A tryptophan on a helix, with a lysine one turn before it and a glutamine one turn after, marks this site on a SulA-like SOS-response cell division inhibitor from Idiomarina. The binder is an antibody Fv. Every structure and binding outcome here is a prediction, with no experiment behind it.

The target sequence is: MQTKLQTLIQQGLVWHGQVTDNQTATLSSGFSSLDTALGGGWQYPGLHEWQLQTPFSEQALLLPLIQHAVQQKLSVFWVNPPAWLSAAGLHHYGLNESMQVVVQTSAEKAAWAFEQILQTKNALALGWFAQKETTAQSVRRWYKAAQTGQMGVVLSEPALNEEARAYSNRVRLKLGESGVTLDILKRKVGWPLEGVVLN

The starting Fv is: VH: EVQLVESGGGLVQPGGSLRLSCAASGFRFSLYFMSWVRQAPGKGLEWVSLIGLSDISTYYADSVKGRFTISRDNSKNTLYLQMNSLRAEDTAVYYCARDNQPVVLTGLAVWGQGTLVTVSS VL: DIQMTQSPSSLSASVGDRVTITCQASQDISKNLNWYQQKPGKAPKLLIYDADKLQTGVPSRFSGSGSGTDFTFTISSLQPEDIATYYCQQDGPFPWTFGQGTKVEIK

Predicted complex (target, then binder):
Amino acid sequence: MQTKLQTLIQQGLVWHGQVTDNQTATLSSGFSSLDTALGGGWQYPGLHEWQLQTPFSEQALLLPLIQHAVQQKLSVFWVNPPAWLSAAGLHHYGLNESMQVVVQTSAEKAAWAFEQILQTKNALALGWFAQKETTAQSVRRWYKAAQTGQMGVVLSEPALNEEARAYSNRVRLKLGESGVTLDILKRKVGWPLEGVVLN
Amino acid sequence: EVQLVESGGGLVQPGGSLRLSCAASGFRFSLYFMSWVRQAPGKGLEWVSLIGLSDISTYYADSVKGRFTISRDNSKNTLYLQMNSLRAEDTAVYYCARDNQPVVLTGLAVWGQGTLVTVSS
Amino acid sequence: DIQMTQSPSSLSASVGDRVTITCQASQDISKNLNWYQQKPGKAPKLLIYDADKLQTGVPSRFSGSGSGTDFTFTISSLQPEDIATYYCQQDGPFPWTFGQGTKVEIK
């Protein structure tokens, strides 16, 4: 039995439980606790979902991500950002007009635009979508598009039903008295994890 | 000033090849979807091809699929159309056209003046 | 492929008349429809996008409406400079397709 099992593993017919890929590059979240939980940070290439349980909670994760984009000379694409962010904030991240593109359009056209951005070299794609717009088919298309070496983040309200989606990581952000905490609903390397505190 | 200028048209025999070029200026070329549209003499408009922000996403009319190849060089602000196995029915003025808005498909808002391709014996 | 059918193929009208051109898609294209004007010897000019949105710099006498399969283009008061051929075009499913055109003339 042991010899037969070893033979099946050598032939690729039996698989060792979960897949772990520590060879995938990661982009630091800017928080050591979150980076440890994610296996180094946000996988790059990759597609990640941030569910915003507390309004405005994305600010805590956006600032470090944008700082990294500046360092790596990435163009930042903002797809349907919320009005408060558009009106007050985009240039305060240290991006001039040549470093960013803001896309405001219908939900259908936004999904298409997001896919095309994810296929573009040297791009960081940030998209605000309602949960009804993040269908399993759309997320699979976005995930595949991102594999050309890009990183995307989908920002949405919390899902009422946690249906499977092809994201690399899925997190839910909460803003509390001691700062932002998050639950990792799905991560590429490991099992779900609750109550990660961002220090 | 936003401009598109086509070149490379001319007379070619059936079965021959041509490469059209479209030089873009006055805008961030790499952020726009680009199309080729053609118009046979005395006829209506026919969409030929679309290219995404890079060569990864390309789309073709059925009448040219397999014979024409759209490409772009973002470092040179230039769109191309390689036309192979040309037929008499490919005779047309070929327009280069830019989409209306960055990264979004909202109509072809900027057009060149066209370059004539004539395919005849 | 989606067939786009324009009506009429041609029309003549007097200056000041209201002109209406229709475009029918062979299947639902939502609001993914554009209208172009082409004058003899010139490249087309985008007038209306997303069925009903007026392009920057286009006079307000031009308008569009519709969704799904049935679309309408209107010139509220025809002007001499509006002599042209008008095309509808769907930009939803590939391949994109144009209508056959409507030639507008002044009586």
């Amino acid at each position: 039995m042991q010899t037969k099992l070893q033979t099946l593993i050598q032939q690729g017919l039996v698989w060792h439980g979960q897949v772990t890929d520590n060879q995938t590059a990661t982009l630091s979240s800017g928080f050591s606790s979150l980076d440890t939980a994610l296996g180094g940070g946000w996988q790059y290439p990759g597609l990640h979902e941030w569910q915003l349980q507390t309004p405005f909670s994305e600010q805590a994760l956006l600032l470090p991500l944008i700082q990294h984009a500046v360092q790596q000379k990435l163009s930042v694409f903002w797809v349907n950002p919320p009005a408060w962010l558009s009106a007050a904030g985009l240039h305060h991240y240290g991006l001039n007009e040549s470093m960013q593109v803001v896309v405001q359009t219908s939900a259908e056209k936004a999904a298409w635009a997001f896919e095309q951005i994810l296929q573009t070299k040297n791009a960081l794609a940030l998209g605000w979508f309602a949960q009804k717009e993040t269908t399993a088919q759309s997320v699979r298309r976005w995930y595949k598009a991102a594999q050309t070496g890009q990183m995307g983040v989908v920002l949405s309200e919390p899902a009422l039903n946690e249906e499977a989606r092809a994201y690399s990581n899925r997190v839910r952000l909460k803003l509390g008295e001691s700062g932002v905490t998050l639950d990792i609903l799905k991560r590429k390397v490991g099992w779900p994890l609750e109550g990660v505190v961002l220090n | 000033e936003v401009q598109l200028v086509e070149s490379g048209g001319g007379l070619v025999q059936p079965g021959g090849s041509l490469r059209l070029s479209c030089a873009a200026s006055g805008f961030r070329f790499s952020l726009y979807f680009m199309s080729w549209v053609r118009q046979a003499p005395g006829k209506g408009l026919e969409w030929v091809s679309l290219i995404g922000l890079s060569d990864i996403s390309t789309y073709y009319a059925d009448s040219v699929k397999g014979r024409f190849t759209i490409s772009r060089d973002n470092s040179k602000n230039t769109l191309y159309l390689q036309m192979n196995s040309l037929r008499a029915e490919d005779t047309a003025v070929y327009y280069c056209a830019r989409d209306n808005q960055p990264v979004v498909l909202t109509g072809l808002a900027v057009w060149g003046q066209g370059t004539l391709v004539t395919v005849s014996s | 492929d989606i067939q786009m059918t324009q009506s009429p193929s041609s029309l003549s009208a007097s200056v000041g008349d209201r002109v209406t051109i229709t475009c029918q898609a062979s299947q639902d294209i939502s609001k993914n429809l554009n209208w172009y004007q082409q004058k003899p010897g010139k490249a087309p000019k985008l007038l209306i996008y997303d069925a009903d949105k007026l392009q920057t710099g286009v006079p307000s006498r031009f308008s569009g409406s519709g969704s799904g399969t049935d679309f309408t283009f209107t010139i509220s008061s025809l002007q001499p400079e509006d002599i042209a051929t008008y095309y509808c075009q769907q930009d939803g499913p590939f391949p994109w397709t144009f209508g056959q055109g409507t030639k507008v003339e002044i009586k």

Numbering runs sequentially along each chain. Binder residues are marked VH or VL, and unmarked ones belong to the target. Each design is made from, and compared with, the best so far, called the parent sequence.

VH Phe33, in CDR-H1, rests against Trp112 and Gln116. Is VH Phe33 to Arg an upgrade? No, it is predicted to be a large downgrade. The model finds no reliable binding pose, perhaps because a long, charged side chain suits this spot beside the indole ring poorly. The parent sequence stays.

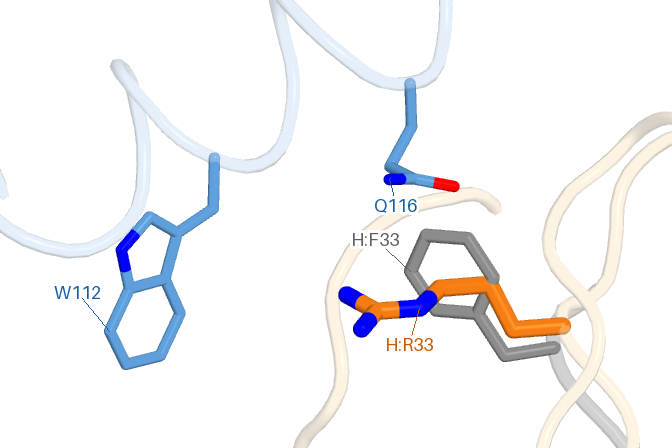
VH Phe33 to Arg beside Trp112 and Gln116, with the old side chain gray, the new one orange and target residues blue. Each close-up shows one of several predicted models, with close polar atoms joined by dashes; the text counts only contacts that most of the models share.

VH Gly52 grazes Gln116 and VH Ile56 leans on Gln119, both from CDR-H2, while VH Thr106 and VL Asn32 skim Lys109. What is the effect of VH Gly52 to Tyr, VH Ile56 to Pro, VH Thr106 to Ala and VL Asn32 to Asp? Negative, and strongly so in the prediction. No convincing complex emerges, and the swaps are dropped. Tyrosine may crowd the space glycine leaves, or proline may distort the loop.

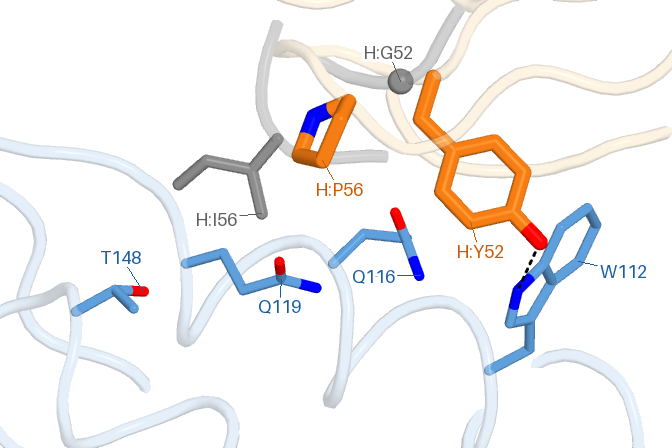
VH Gly52 to Tyr and VH Ile56 to Pro, with Trp112, Gln116, Gln119 and Thr148.

In CDR-H3, VH Leu105 lies on Trp112 and hydrogen-bonds to Lys109 through its backbone. Does VH Leu105 to Pro weaken or strengthen binding? Neither; predicted binding is steady. Proline preserves both interactions and also presses on Lys109, which gains a hydrogen bond from VL Asn32 and a salt bridge from VL Asp91. Its ring seems an adequate substitute, but the added contacts bring no clear benefit, and the parent sequence stands.

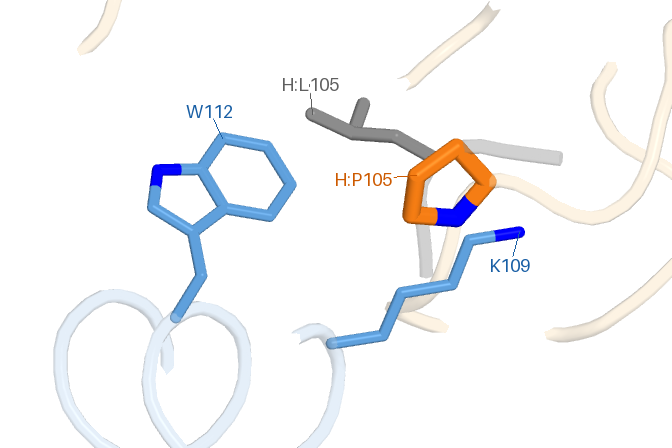
VH Leu105 to Pro, with Lys109 and Trp112.

VH Arg28 hydrogen-bonds to the Ser98 backbone, VH Pro102 brushes Val101 and Val103, VL Asp50 forms a salt bridge with Lys109, and VL Phe94 has no lasting contact. Is binding lower or higher after VH Arg28 to Lys, VH Pro102 to Ala, VL Asp50 to Glu and VL Phe94 to Leu? Lower, by the prediction. The pose is uncertain, and the set is discarded. Losing proline could loosen CDR-H3, though no single swap can be blamed.

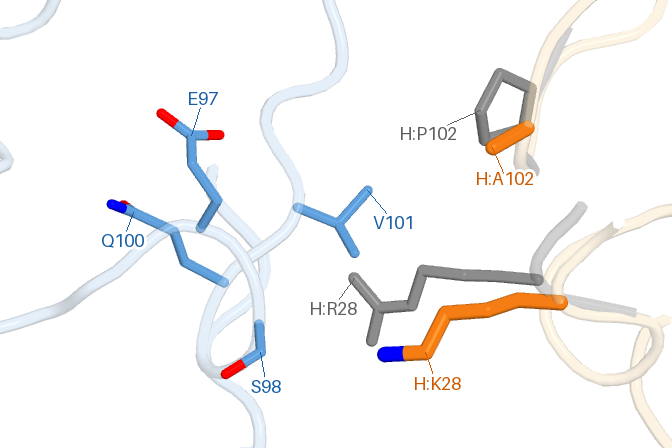
VH Arg28 to Lys and VH Pro102 to Ala, with Glu97, Ser98, Gln100 and Val101.

VH Leu31 sits on the strand residues Phe77 and Val101, VH Leu105 meets Lys109 and Trp112, and VH Thr106 and VL Asn32 lie at the fringe of Lys109. What are VH Leu31 to Tyr, VH Leu105 to Pro, VH Thr106 to Lys and VL Asn32 to Asp likely to do to binding? Likely enhance it, and this design becomes the parent sequence.

The tyrosine covers the same hydrophobic patch and reaches Ser75 with a hydrogen bond, while VL Asp32 pairs with the charge of Lys109. VH Pro105 keeps the leucine's contacts, VH Lys106 grazes Thr105, and VH Pro102 settles onto Val101. Since the proline alone changes little, the new polar interactions are plausible contributors, though neither is tested separately.

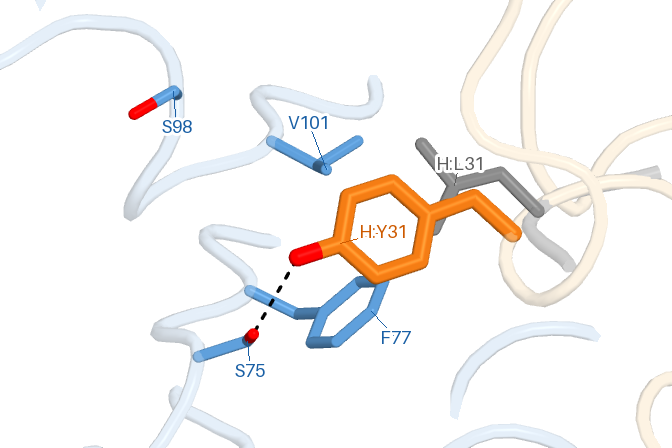
VH Leu31 to Tyr, with Ser75, Phe77, Ser98 and Val101.

VH Asp99, in CDR-H3, makes no steady contact with the target. Is VH Asp99 to Ser an upgrade? No, more of a sidegrade in the model. Serine also stays clear of the target. VH Arg28 gains a hydrogen bond to Ser98, while VH Tyr59 and VL Phe94 lose their packing on Trp112. These shifts may offset each other, and the swap is not kept.

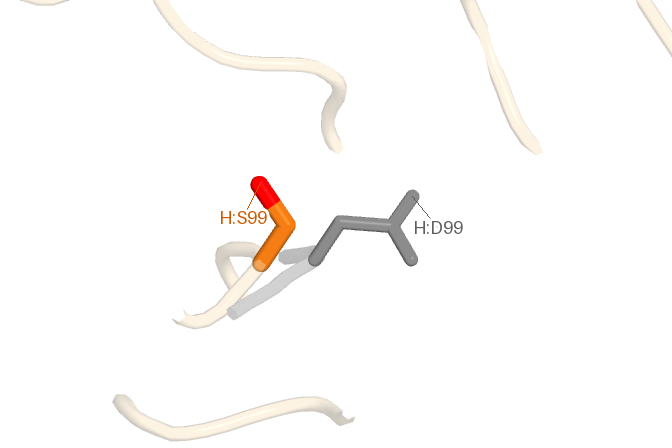
VH Asp99 to Ser, with no target residue near enough to draw.

VH Phe33 lies against Trp112 and Gln116, VH Leu53 just reaches Ile117 and Thr120, and VL Asp32 and VL Asp50 both pair with Lys109. What is the effect of VH Phe33 to Trp, VH Leu53 to Phe, VL Asp32 to Trp and VL Asp50 to Val? Sharply negative, as computed, with no dependable pose. Removing the lysine's acidic partners while adding bulk along the helix could spoil both charge pairing and fit. The parent sequence is unchanged.

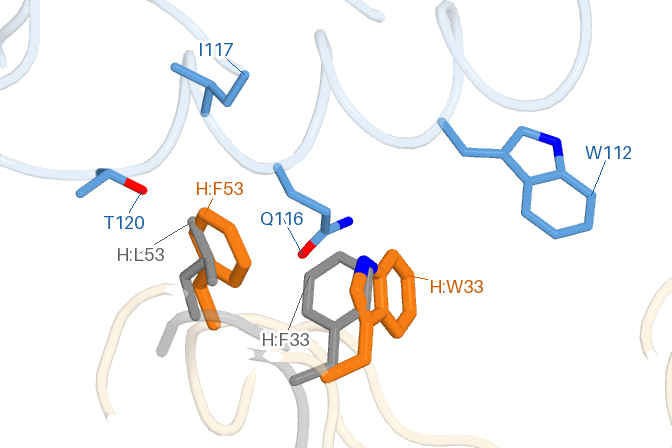
VH Leu53 to Phe and VH Phe33 to Trp, with Trp112, Gln116, Ile117 and Thr120.

VH Ser57 hydrogen-bonds to Gln116 and Gln119, near the light contact of VH Leu53 with Ile117 and Thr120. Do VH Leu53 to Trp and VH Ser57 to Leu weaken or strengthen binding? They are predicted to weaken it greatly and are set aside. The model cannot place the Fv with confidence. Leucine has no hydroxyl to offer the glutamines, and tryptophan may be too large for its spot.

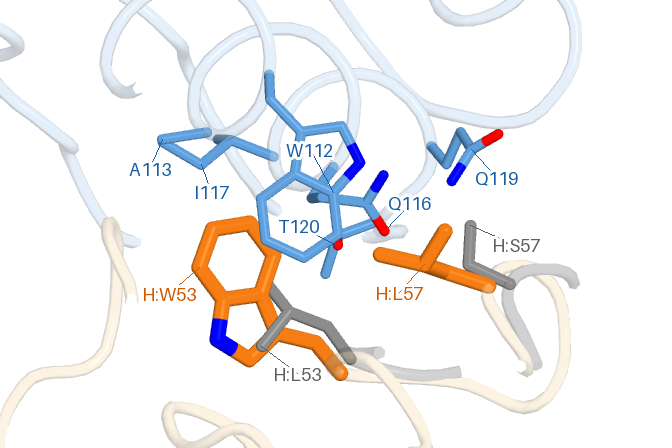
VH Leu53 to Trp and VH Ser57 to Leu, laid onto the parent sequence's pose, with Trp112, Ala113, Gln116, Ile117, Gln119 and Thr120.

VH Phe33 and VL Phe94 both touch Trp112, VH Ile56 rests on Gln119, and VL Asp32 pairs with Lys109. Is binding lower or higher after VH Phe33 to Trp, VH Ile56 to Val, VL Asp32 to Glu and VL Phe94 to His? Predicted binding is lower, so the parent sequence holds. The tryptophan, valine and glutamate retain their predecessors' contacts, and VH Ser54 gains a hydrogen bond to the Gln119 backbone. However, VL His94 and VH Tyr59 lose touch with Trp112, and VH Val104 leaves Thr105. Poorer enclosure of Trp112 may account for the decline.

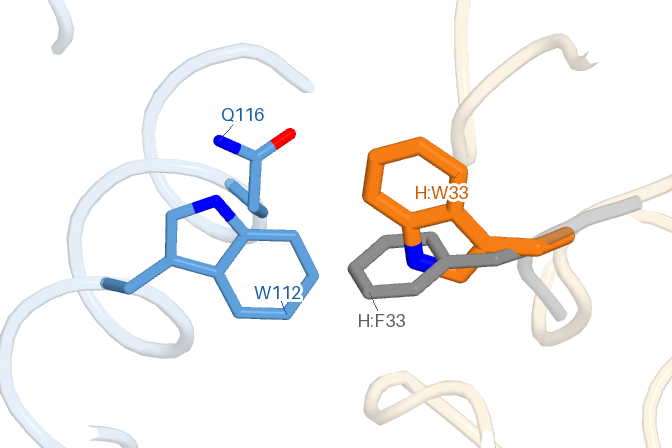
VH Phe33 to Trp, with Trp112 and Gln116.

VH Gly52 skims Gln116, VH Ser57 bonds to Gln116 and Gln119, VH Pro102 sits on Val101, and VL Asp91 lies at the edge of Lys109. What are VH Gly52 to His, VH Ser57 to Ala, VH Pro102 to Ala and VL Asp91 to Gln likely to do to binding? Likely diminish it severely. No trustworthy pose results, and none is kept. Once again a ring replaces the glycine and the serine hydroxyl disappears, either of which might unsettle CDR-H2.

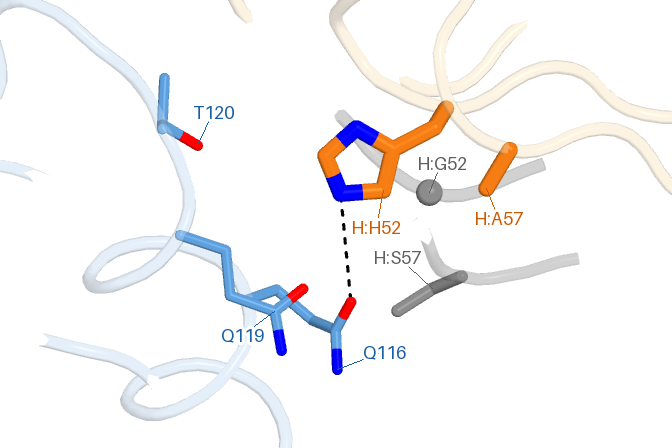
VH Gly52 to His and VH Ser57 to Ala, with Gln116, Gln119 and Thr120.

VH Leu53 has only slight contact with Ile117 and Thr120, while VH Val104 sits against Thr105 at the tip of CDR-H3. Is pairing VH Leu53 to Ala with VH Val104 to Leu an upgrade? No, a steep predicted downgrade, and it is not adopted. The complex has no well-defined pose. Alanine may leave a gap, or the longer leucine may fit badly where valine sat.

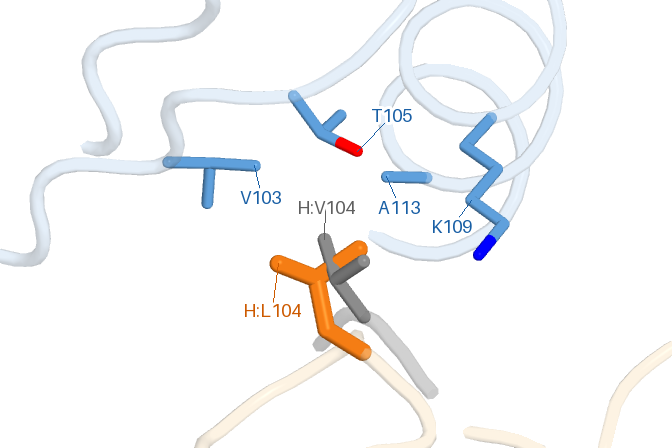
VH Val104 to Leu, with the target's Val103, Thr105, Lys109 and Ala113.

VH Phe33 still presents its ring to Trp112 and Gln116. What is the effect of VH Phe33 to Leu? Positive, by a large predicted margin, making this the new parent sequence. Leucine keeps Trp112 and gives up Gln116, which VH Leu53 now covers, while VH Pro105 and VL Asp32 close in on Lys109. A smaller hydrophobic side chain probably lets the surrounding loops seat better. That reading also fits the poor results with arginine and with the designs containing tryptophan here.

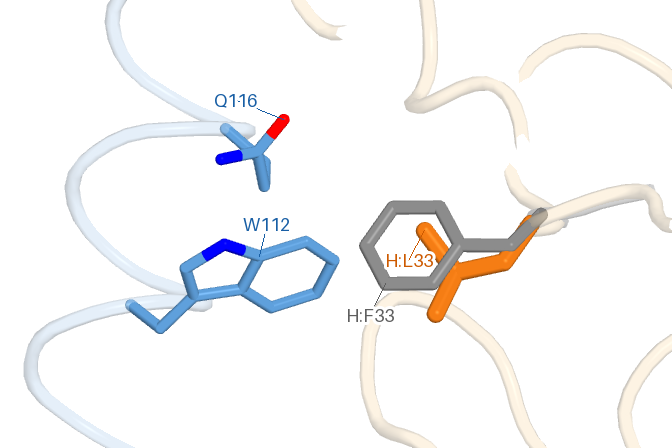
VH Phe33 to Leu, with Trp112 and Gln116.

VH Arg28 bonds to the Ser98 backbone, VH Leu53 lies on Gln116 and Ile117, VH Ser54 grazes Gln119, and VL Asp32 pairs with Lys109. Do VH Arg28 to Lys, VH Leu53 to Ile, VH Ser54 to Asp and VL Asp32 to Ser weaken or strengthen binding? Neither; it is computed to hold steady, and the parent sequence remains. The lysine and serine keep only faint contacts, and the isoleucine shifts to Phe77. VH Asp54 hydrogen-bonds to Gln119 and packs against it as VH Ile56 lets go, which may compensate for the lost salt bridge.

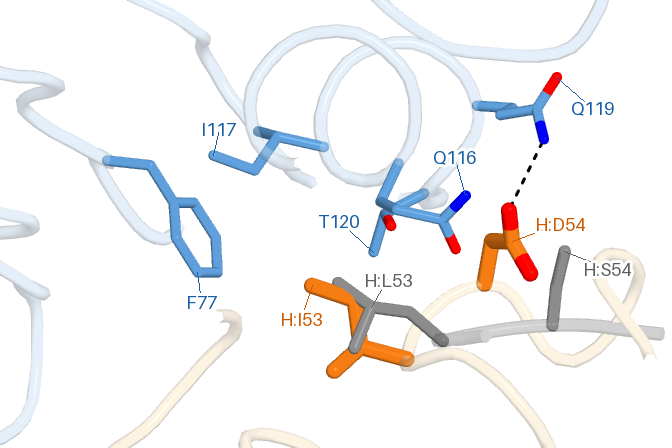
VH Leu53 to Ile and VH Ser54 to Asp, with Phe77, Gln116, Ile117, Gln119 and Thr120.

VH Arg28 reaches the Ser98 backbone, whereas VH Ala109 has no regular target contact. Is binding lower or higher after VH Arg28 to Thr and VH Ala109 to Gly? Neither; it is predicted to be essentially the same. Neither new residue engages the target, suggesting that the arginine's hydrogen bond is worth little. The swaps are not carried forward.

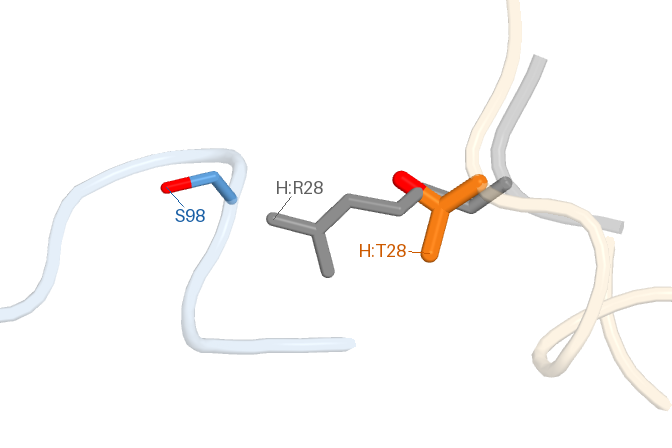
VH Arg28 to Thr, with Ser98.

With VH Arg28 on Ser98 and VL Asp50 bridging to Lys109, what are VH Arg28 to Thr and VL Asp50 to Glu likely to do to binding? Likely nothing, so the parent sequence stays. Threonine again misses the target, glutamate only brushes Lys109, and VH Pro105 eases off that lysine, while VH Lys106 finds the Gln104 backbone. This salt bridge may be expendable because VL Asp32 still serves Lys109.

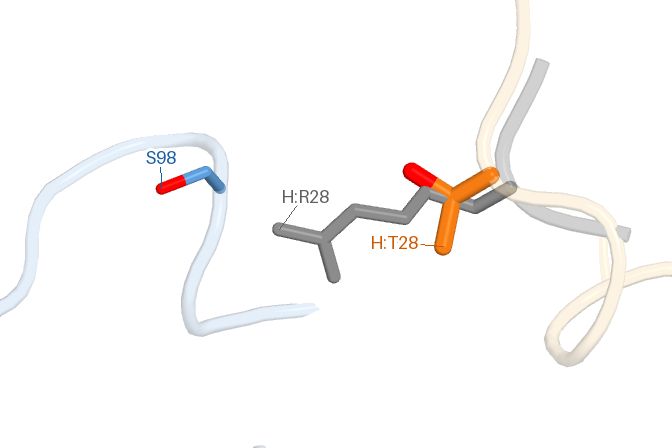
VH Arg28 to Thr, shown with the target's Ser98.

Neither VH Asp99 nor VL Trp96, in CDR-L3, has a persistent target contact. Is combining VH Asp99 to Ser with VL Trp96 to Leu an upgrade? Yes, a predicted upgrade, and it becomes the parent sequence. Both new residues remain off the target. VL Asp91 gains a backbone hydrogen bond to Lys109, which loses its salt bridge with VL Asp50 and its packing with VH Pro105. The contacts do not explain the gain; the loops may be better supported from behind. The serine alone made little difference in an earlier parent sequence, but the leucine is never tested by itself.

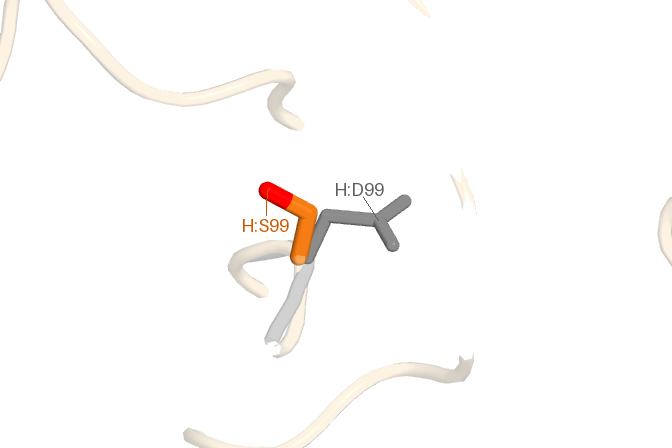
VH Asp99 to Ser, with no target residue close enough to show.

VH Tyr31 covers Phe77 and Val101 and hydrogen-bonds to Ser75 and the Ser98 backbone. VH Leu33 and VH Tyr59 rest on Trp112, the latter with a hydrogen bond, and VH Ser54 skims Gln119. What is the effect of VH Tyr31 to Glu, VH Leu33 to Phe, VH Ser54 to Ala and VH Tyr59 to Phe? Heavily negative in the prediction, so the set is rejected. Glutamate retains only Val101, alanine loses contact, and VH Phe59 still packs but cannot hydrogen-bond. VH Phe33 returns to Trp112 and Gln116, undoing a favorable swap, and a charge on the hydrophobic patch probably adds to the cost.

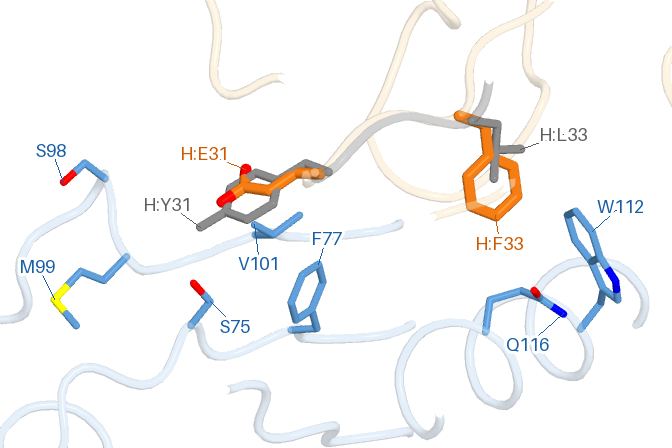
VH Tyr31 to Glu and VH Leu33 to Phe, with Ser75, Phe77, Ser98, Met99, Val101, Trp112 and Gln116.

The best design overall carries VH Tyr31, Leu33, Ser99, Pro105 and Lys106 with VL Asp32 and Leu96. It is predicted to bind far better than the starting Fv, with a confidently modelled interface.

Its sequence is: VH: EVQLVESGGGLVQPGGSLRLSCAASGFRFSYYLMSWVRQAPGKGLEWVSLIGLSDISTYYADSVKGRFTISRDNSKNTLYLQMNSLRAEDTAVYYCARSNQPVVPKGLAVWGQGTLVTVSS VL: DIQMTQSPSSLSASVGDRVTITCQASQDISKDLNWYQQKPGKAPKLLIYDADKLQTGVPSRFSGSGSGTDFTFTISSLQPEDIATYYCQQDGPFPLTFGQGTKVEIK

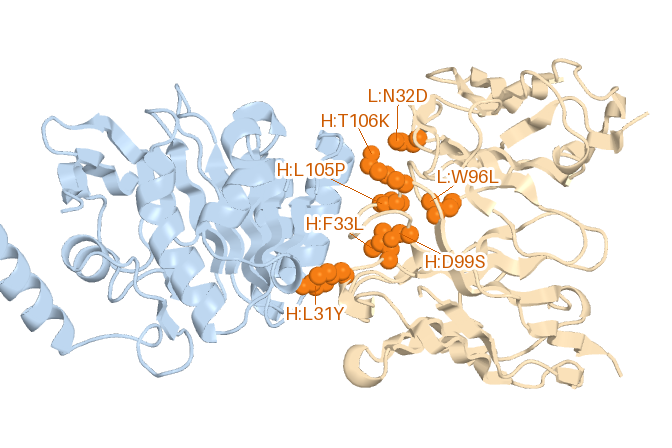
The whole final complex, with the target pale blue, the binder pale orange and side chains that differ from the start as orange spheres.

The predictions favor a close, uncrowded hydrophobic fit around Trp112, supplied by VH Leu33, VH Tyr59, VH Pro105 and VL Phe94. The clearest preference is for leucine over phenylalanine or arginine at VH 33. On the neighboring strands, they favor a ring with a polar tip, as in VH Tyr31, which covers Phe77 and Val101 while bonding to Ser75. VH Pro102 and VH Val103 extend that nonpolar contact, the valine reaching Ala113 and Ile117.

Lys109 appears to want nearby acidic partners, here VL Asp32 and VL Asp91, although individual salt bridges can be spared. Gln116 and Gln119 suit a small hydrogen-bonding residue such as VH Ser57, with a medium aliphatic side chain at VH 53. VH 28 seems tolerant. On the weaker evidence of combined swaps, the predictions argue against rings at VH 52, much larger or smaller residues at VH 53, a charge at VH 31, losing VH Ser57 or VH Pro102, and removing several of the lysine's acidic partners at once.